Designing a minibinder against a Flammeovirgaceae SmpA/OmlA lipoprotein

How can a small helical protein grip a surface where charged and greasy side chains sit side by side, next to small polar residues in loops? It has to cover the nonpolar parts without stranding polar groups that lose their water. That is the problem posed by this site on the SmpA/OmlA domain-containing lipoprotein of a Flammeovirgaceae bacterium. Every structure and binding effect here is a computed prediction and may be mistaken.

Target sequence, possibly one domain of the protein: MINHILLYKPNIDKLSTKTFILSIKFKYFAYLVVVLCSCYPTPKVQGFDQNQWEKDLVECNNYRTKQGAPLLINQKDVVLGSNQNEIISLLGSPTKQRLDKRNRKFFFYQLNCENTIELSIRFNAIGAAKEIMIVN

Starting binder, 75 residues: SYLVNVVRLRVRDLVAGSPEQKGRAQRLLELVVKRVKEKGVSEQARQAMIRLLREGLKHPSVDPQVVNEVIRGLQ

In silico complex, binder last:
């Protein structure tokens, strides 16, 4: 003779389970937000407009040649010593990168839409910017 | 065309950039669409930009709504 077992689902168990799952989701969401907020400090170059710098290759207004690059060169003490991620935070992704035969890393930034002038940033073996110059 | 290289770099930022870089990349790509609508671009460059954007869609980190809106604006 098989005994019937009544299936019981108390409301308290459902509420406790949903509250527990929601609490876990908040913990992982908070952890995810902290990981996603990992930011590199941006070198503070006085008068430099990052928005105009980034737009200039689409708008072709010569901001990079007339204002942006001169500000970087005139304030190289703020720029030199920065790592690659700090430079990317300031200038965005470089137009091209190069590793020479001595394993020196170079970033190149196009300065005009005709692509006739570039800004060159060289990094040393520990990843610090050591040289910034305009290349024709 | 130089706009094709702009699109290539912005797609890289959508794939692997910080949240700030991804937001800037979206705004710059919208500006590219506006520039193309106003001044035009060769059909070869238009298709190159669309191809780069479609390659970006293959990456799970990319918001497909952002990329598909840009593709729609270029077509």
């Amino acid at each position: 003779m098989i005994n019937h077992i009544l299936l019981y689902k108390p409301n308290i168990d459902k509420l406790s389970t949903k509250t527990f799952i929601l609490s876990i989701k908040f913990k992982y969401f908070a952890y995810l937000v902290v990981v996603l907020c990992s930011c590199y400090p941006t070198p503070k170059v006085q008068g430099f407009d990052q928005n105009q710098w980034e737009k200039d290759l689409v708008e072709c207004n010569n901001y990079r040649t007339k204002q942006g690059a001169p500000l970087l060169i005139n304030q190289k003490d703020v720029v030199l010593g920065s790592n690659q991620n700090e430079i990317i935070s300031l200038l965005g992704s470089p137009t091209k990168q190069r590793l020479d035969k001595r394993n020196r890393k170079f970033f190149f930034y196009q300065l005009n839409c005709e692509n006739t002038i570039e800004l060159s940033i060289r990094f040393n073996a520990i990843g610090a910017a050591k040289e910034i110059m305009i290349v024709n | 065309s130089y706009l094709v290289n702009v699109v290539r770099l912005r797609v890289r930022d959508l794939v692997a950039g910080s949240p700030e870089q991804k937001g800037r990349a979206q705004r710059l790509l919208e500006l590219v669409v506006k520039r193309v609508k106003e001044k035009g671009v060769s059909e070869q460059a238009r298709q190159a930009m669309i191809r780069l954007l479609r390659e970006g869609l293959k990456h799970p980190s990319v918001d497909p709504q952002v990329v598909n809106e840009v593709i729609r604006g270029l077509q």

At the outset, the binder's first helix rests Y2 against target C60 and C113, while D13 hydrogen-bonds to target S93. Its second helix lies along a target helix: R24 forms a salt bridge with E54, L28 lies against E54 and K55, L31 against K55, and V32 against V58. Every mutation is in the binder, and each variant is built from and compared with the best design so far.

Is there any binding benefit from L9A with L31S? None; the pair is a large predicted liability. L9 in the first helix grazes target P94 and T95, and L31 in the second covers K55. With both shortened, the binder has no reliable placement. Lost nonpolar surface is a plausible cause, though either mutation could be responsible.

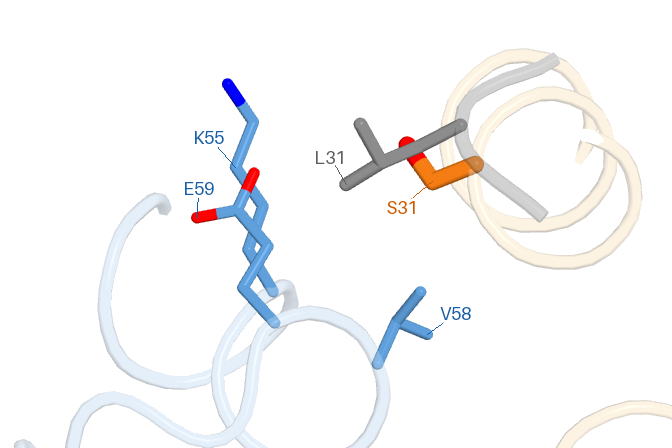
L31S beside target K55, V58 and E59, with the old side chain gray, the new one orange and target residues blue. Each close-up shows one of several predicted models, with close polar atoms joined by dashes; the description keeps to bonds found in a majority of the models.

In which direction does Y2R shift affinity for the target? Upward; affinity likely rises a long way. The tyrosine lies against target C60 and C113. Arginine keeps the C113 contact and adds a hydrogen bond to the backbone of target L57, which suggests that this position rewards a donor able to reach that backbone. Y2R is carried forward.

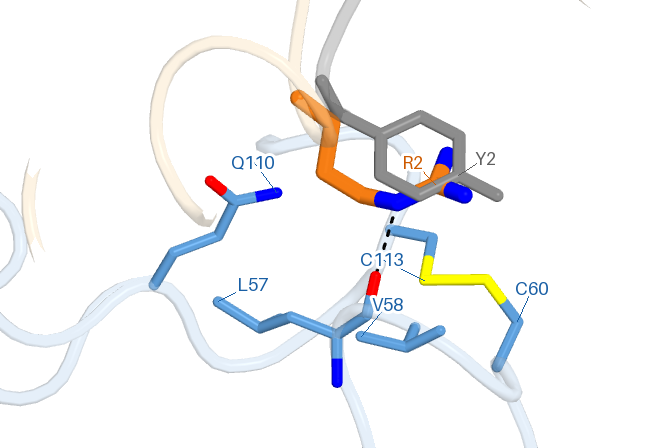
Y2R near target L57, C60 and C113.

What's the likely effect of R2I, L9E and L28R? Likely a large loss in binding. Isoleucine cannot make the side-chain hydrogen bond from R2 to target L57. Charges also replace L9, near target S93 to T95, and L28, which lies against target E54 and K55. Any of these could explain why no dependable complex emerges.

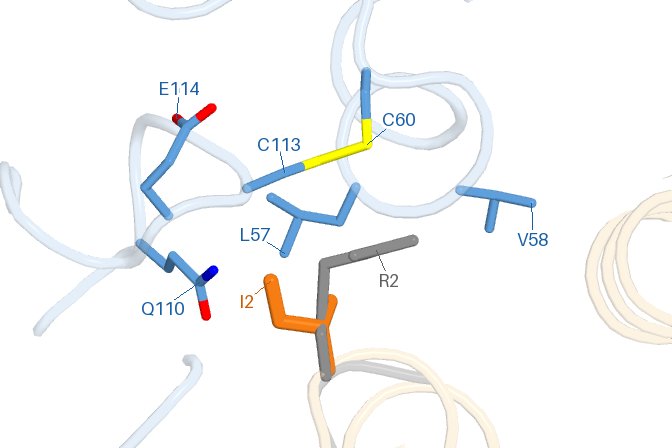
R2I near target L57 and C113, with the variant laid onto the earlier design's pose.

Could you say whether N5K with L31Q is likely to hurt the interaction? Yes, it likely hurts. In the first helix, position 5 trades a faint contact with target T95 for one with N115. L31, by now nestled against target K55, V58 and E59, becomes a glutamine that only skims them. The loss may reflect that looser fit, which a new contact between binder R2 and target C60 does not offset.

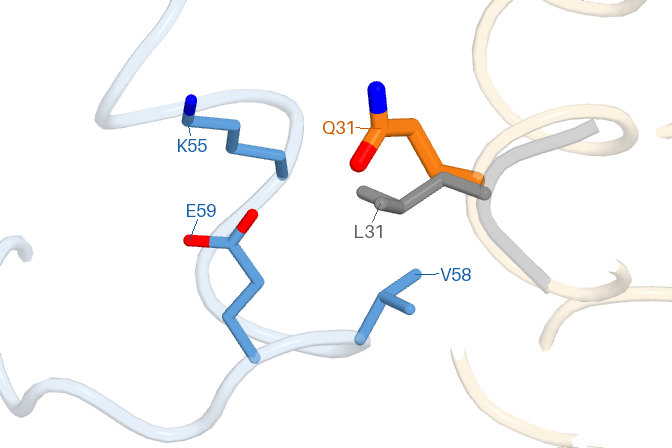
L31Q beside target K55, V58 and E59.

Does binding benefit from L9Y, R12Y and L31I? No, they are predicted to be a serious liability. Y9 settles against target S93, which leucine only grazes, and position 12 has no lasting contact either way. I31 keeps the partners of L31, and binder V6 gains contact with target V58. These contacts do not explain the drop.

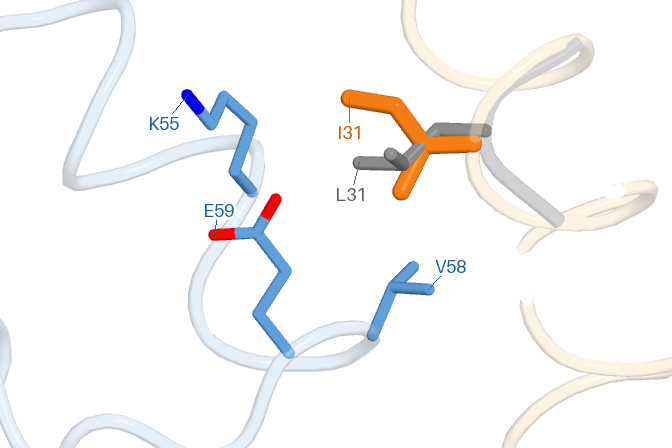
L31I beside target K55, V58 and E59.

Which way do D13I and V32I move affinity? Downward; it likely falls steeply. I13 cannot keep the aspartate's hydrogen bond to target S93, while I32 sits on target V58 as valine does. Binder L9 and L28 gain some packing, but R24 loses its salt bridge to target E54. The missing polar links are the likelier cause.

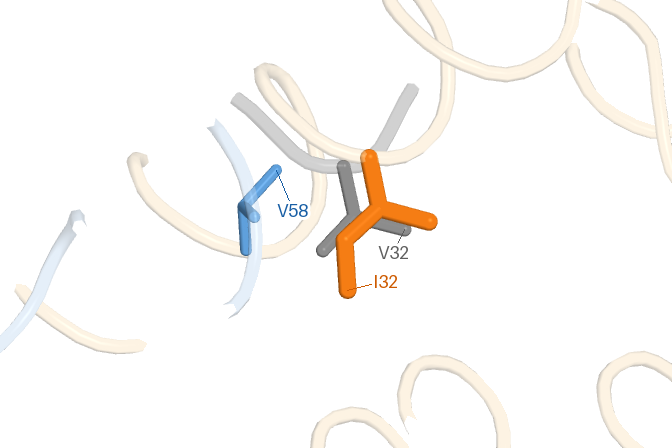
V32I against target V58.

What should we expect from V6A with R24W? Likely much weaker binding. V6 in the first helix lightly touches target L57 and V58, and alanine has less reach. Tryptophan removes the positive charge that pairs R24 with target E54 and adds a bulky ring. The variant finds no convincing position on the target, perhaps because that charge pair is gone.

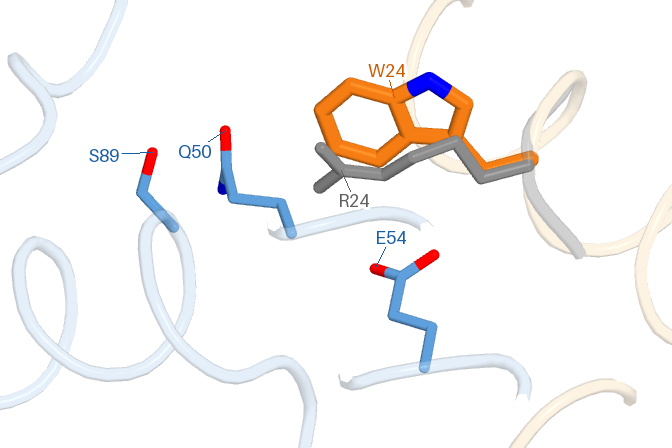
R24W near target Q50, E54 and S89, with the variant superimposed on the earlier design's pose.

Are V6I, L9F and V32P likely to hurt the interaction? Yes, they probably hurt it badly. The first two enlarge side chains that brush target L57 and V58 and the S93 to T95 stretch. The third puts proline, which lacks a backbone NH, into the second helix where it meets target V58. Crowding or a distorted helix could explain why the binding arrangement becomes uncertain.

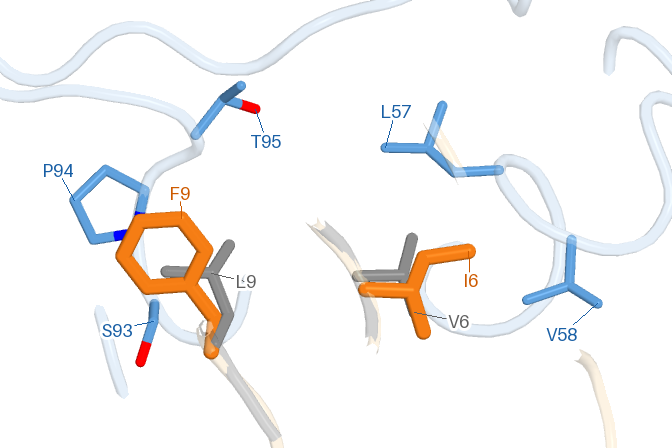
L9F and V6I near target L57, V58 and S93 to T95, overlaid on the earlier design's pose.

Is anything gained from L9S, R10Q and R24K? No, the set is a predicted liability. Positions 9 and 10 lose their light contacts around target S93. K24 touches target E54 and hydrogen-bonds to the S89 backbone, but lacks the salt bridge, so keeping the charge does not guarantee keeping the pairing. Binder L28 also leaves target K55. New contacts from binder Q21 to target I88 and S93 apparently fail to compensate.

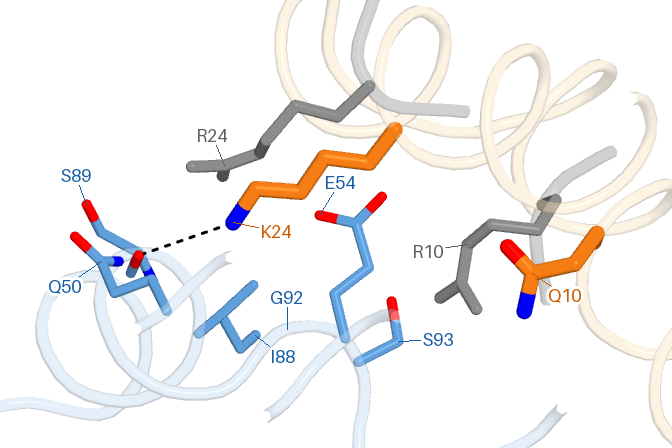
R24K and R10Q near target E54, S89 and S93.

In which direction do N5D and Q21V shift affinity? Downward; it likely drops. D5 loses the asparagine's slight contact with target T95. In the second helix, Q21 grazes target I88, and valine grazes both I88 and S93. Binder R2 gains contact with target C60. Such small changes leave the loss unexplained.

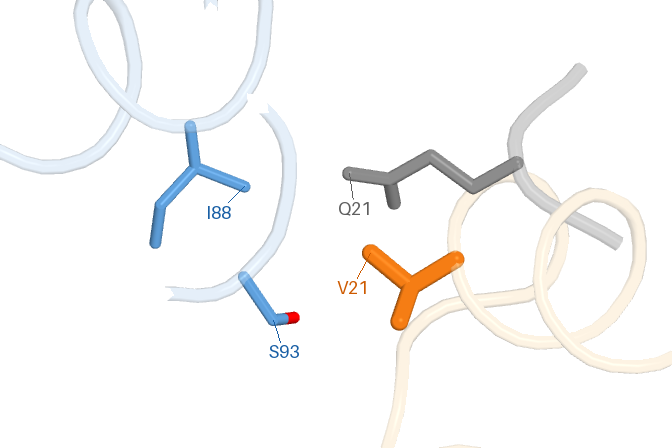
Q21V near target I88 and S93.

What's the likely effect of R2N with R35N? Likely a gain in binding. N2 keeps the hydrogen bond to the target's L57 backbone and exchanges packing on C113 for a hydrogen bond to Q110. In the second helix, N35 stays against target V58 and adds a hydrogen bond to its backbone. Short amides, which can both donate and accept, seem to suit these spots, though their contributions cannot be separated. Both are kept.

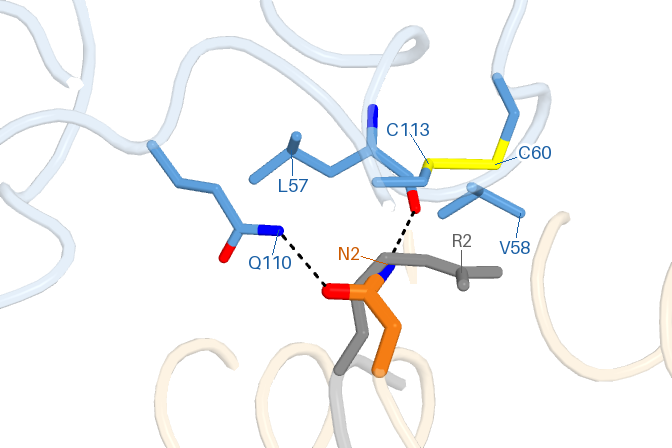
R2N near target L57, Q110 and C113.

Would R10Q, E20Q and E69A hurt the interaction? No, they should actually help. Q10 gives up a faint contact with target S93, Q20 brushes target S89 as glutamate does, and position 69 in the fourth helix makes no lasting contact. The new contacts appear elsewhere: binder R24 lies against target G92, and binder R27 forms a salt bridge with target E54. Removing the negative charge at 20 may free these nearby arginines to engage the target, but no variant tests that alone. All three mutations are carried forward.

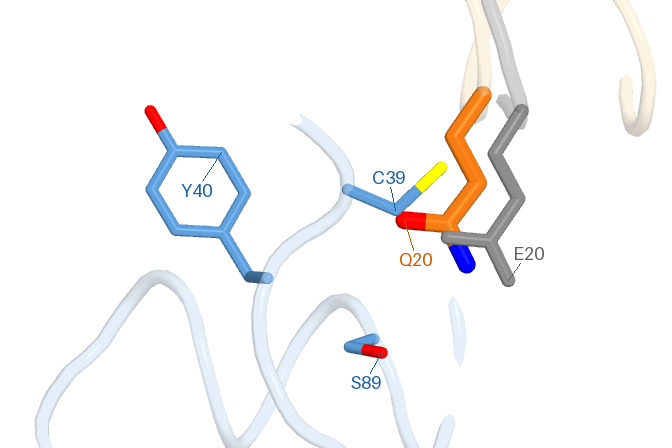
E20Q near target C39, Y40 and S89.

Is there any benefit from L9S, D13T and R27H? None; a loss in binding is predicted. S9 keeps the contact that L9 now makes with target T95, but T13 only skims target S93 and P94, losing the hydrogen bond. Histidine, usually uncharged, replaces the R27 salt bridge to target E54 with a hydrogen bond and packing. Binder Q20 gains contacts with target Y40 and N85, while binder V6, Q21 and L28 lose theirs with L57, S93 and E54, respectively. Weaker polar anchoring may be the cause.

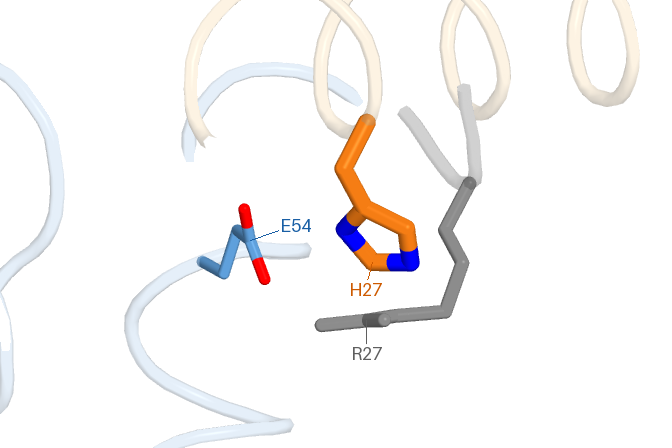
R27H beside target E54.

Which way do L9I, L28F and L31G move affinity? Downward; it likely drops sharply. These leucines lie against target T95, E54 and the K55, V58 and E59 patch, respectively. The mutations branch the first near the backbone, enlarge the second and remove the third side chain, and no trustworthy complex results. Glycine at 31 is a natural suspect because it also destabilizes helices.

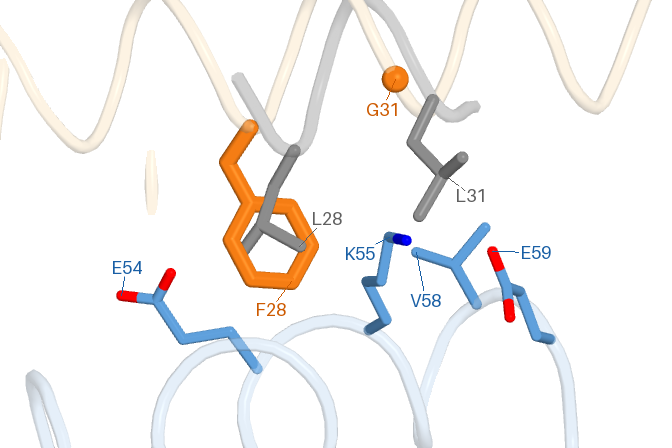
L28F and L31G near target E54, K55, V58 and E59.

What's the likely effect of R27L? Likely a loss in binding. The salt bridge to target E54 disappears, leucine finds no stable partner, and binder R24 loses contact with target G92. As a lone mutation, this is direct evidence that arginine matters here, probably through its charge.

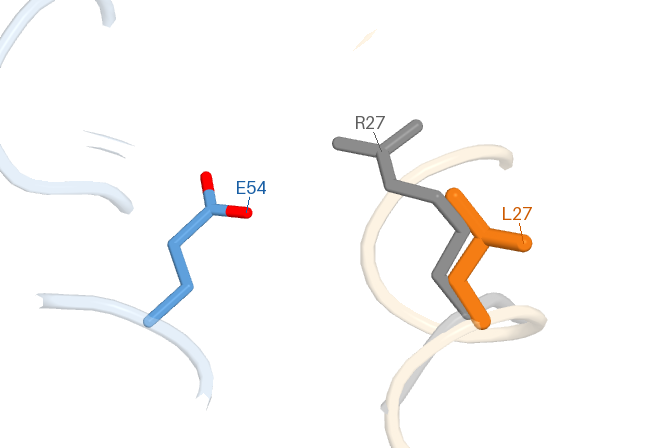
R27L beside target E54.

Are A45D and N68R likely to hurt the interaction? No, it probably stays about the same. These positions, in the third and fourth helices, have no lasting target contact before or after, so their new charges presumably face water. Neither mutation is kept.

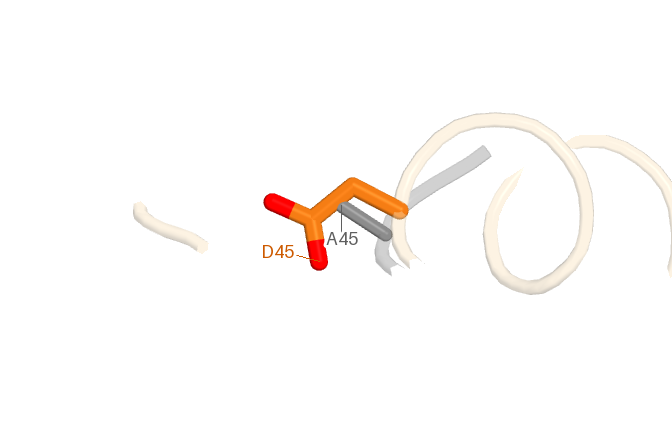
A45D, with no target residue close enough to be drawn.

The best design overall carries Y2N, R10Q, E20Q, R35N and E69A. It is predicted to bind far better than the starting design, and its interface is modelled with confidence.

Final binder: SNLVNVVRLQVRDLVAGSPQQKGRAQRLLELVVKNVKEKGVSEQARQAMIRLLREGLKHPSVDPQVVNAVIRGLQ

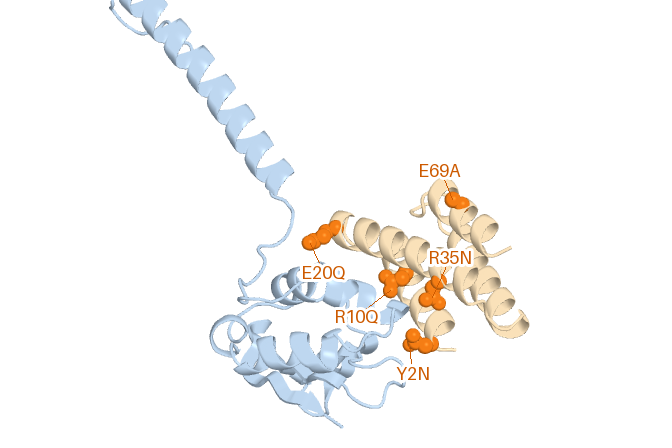
The whole final complex, with the target pale blue, the binder pale orange and side chains that differ from the start as orange spheres.

The predictions favor a binder whose first two helices combine polar anchors with close packing. Position 2 does best with a side chain that hydrogen-bonds to the target's L57 backbone, and asparagine there also reaches Q110. Arginines at 24 and 27 pair with target E54, while D13 and Q21 hydrogen-bond to target S93. Around these, binder L3, V32 and N35 cover target V58, V6 meets L57, L9 meets T95, L28 lies against E54, and L31 spans K55, V58 and E59.

The predictions argue against removing the charge at 27 and, less directly, against replacing R24, D13 or the leucines at 9, 28 and 31, or putting proline in the second helix. Those latter warnings come from combined mutations, so they do not show that each residue is essential.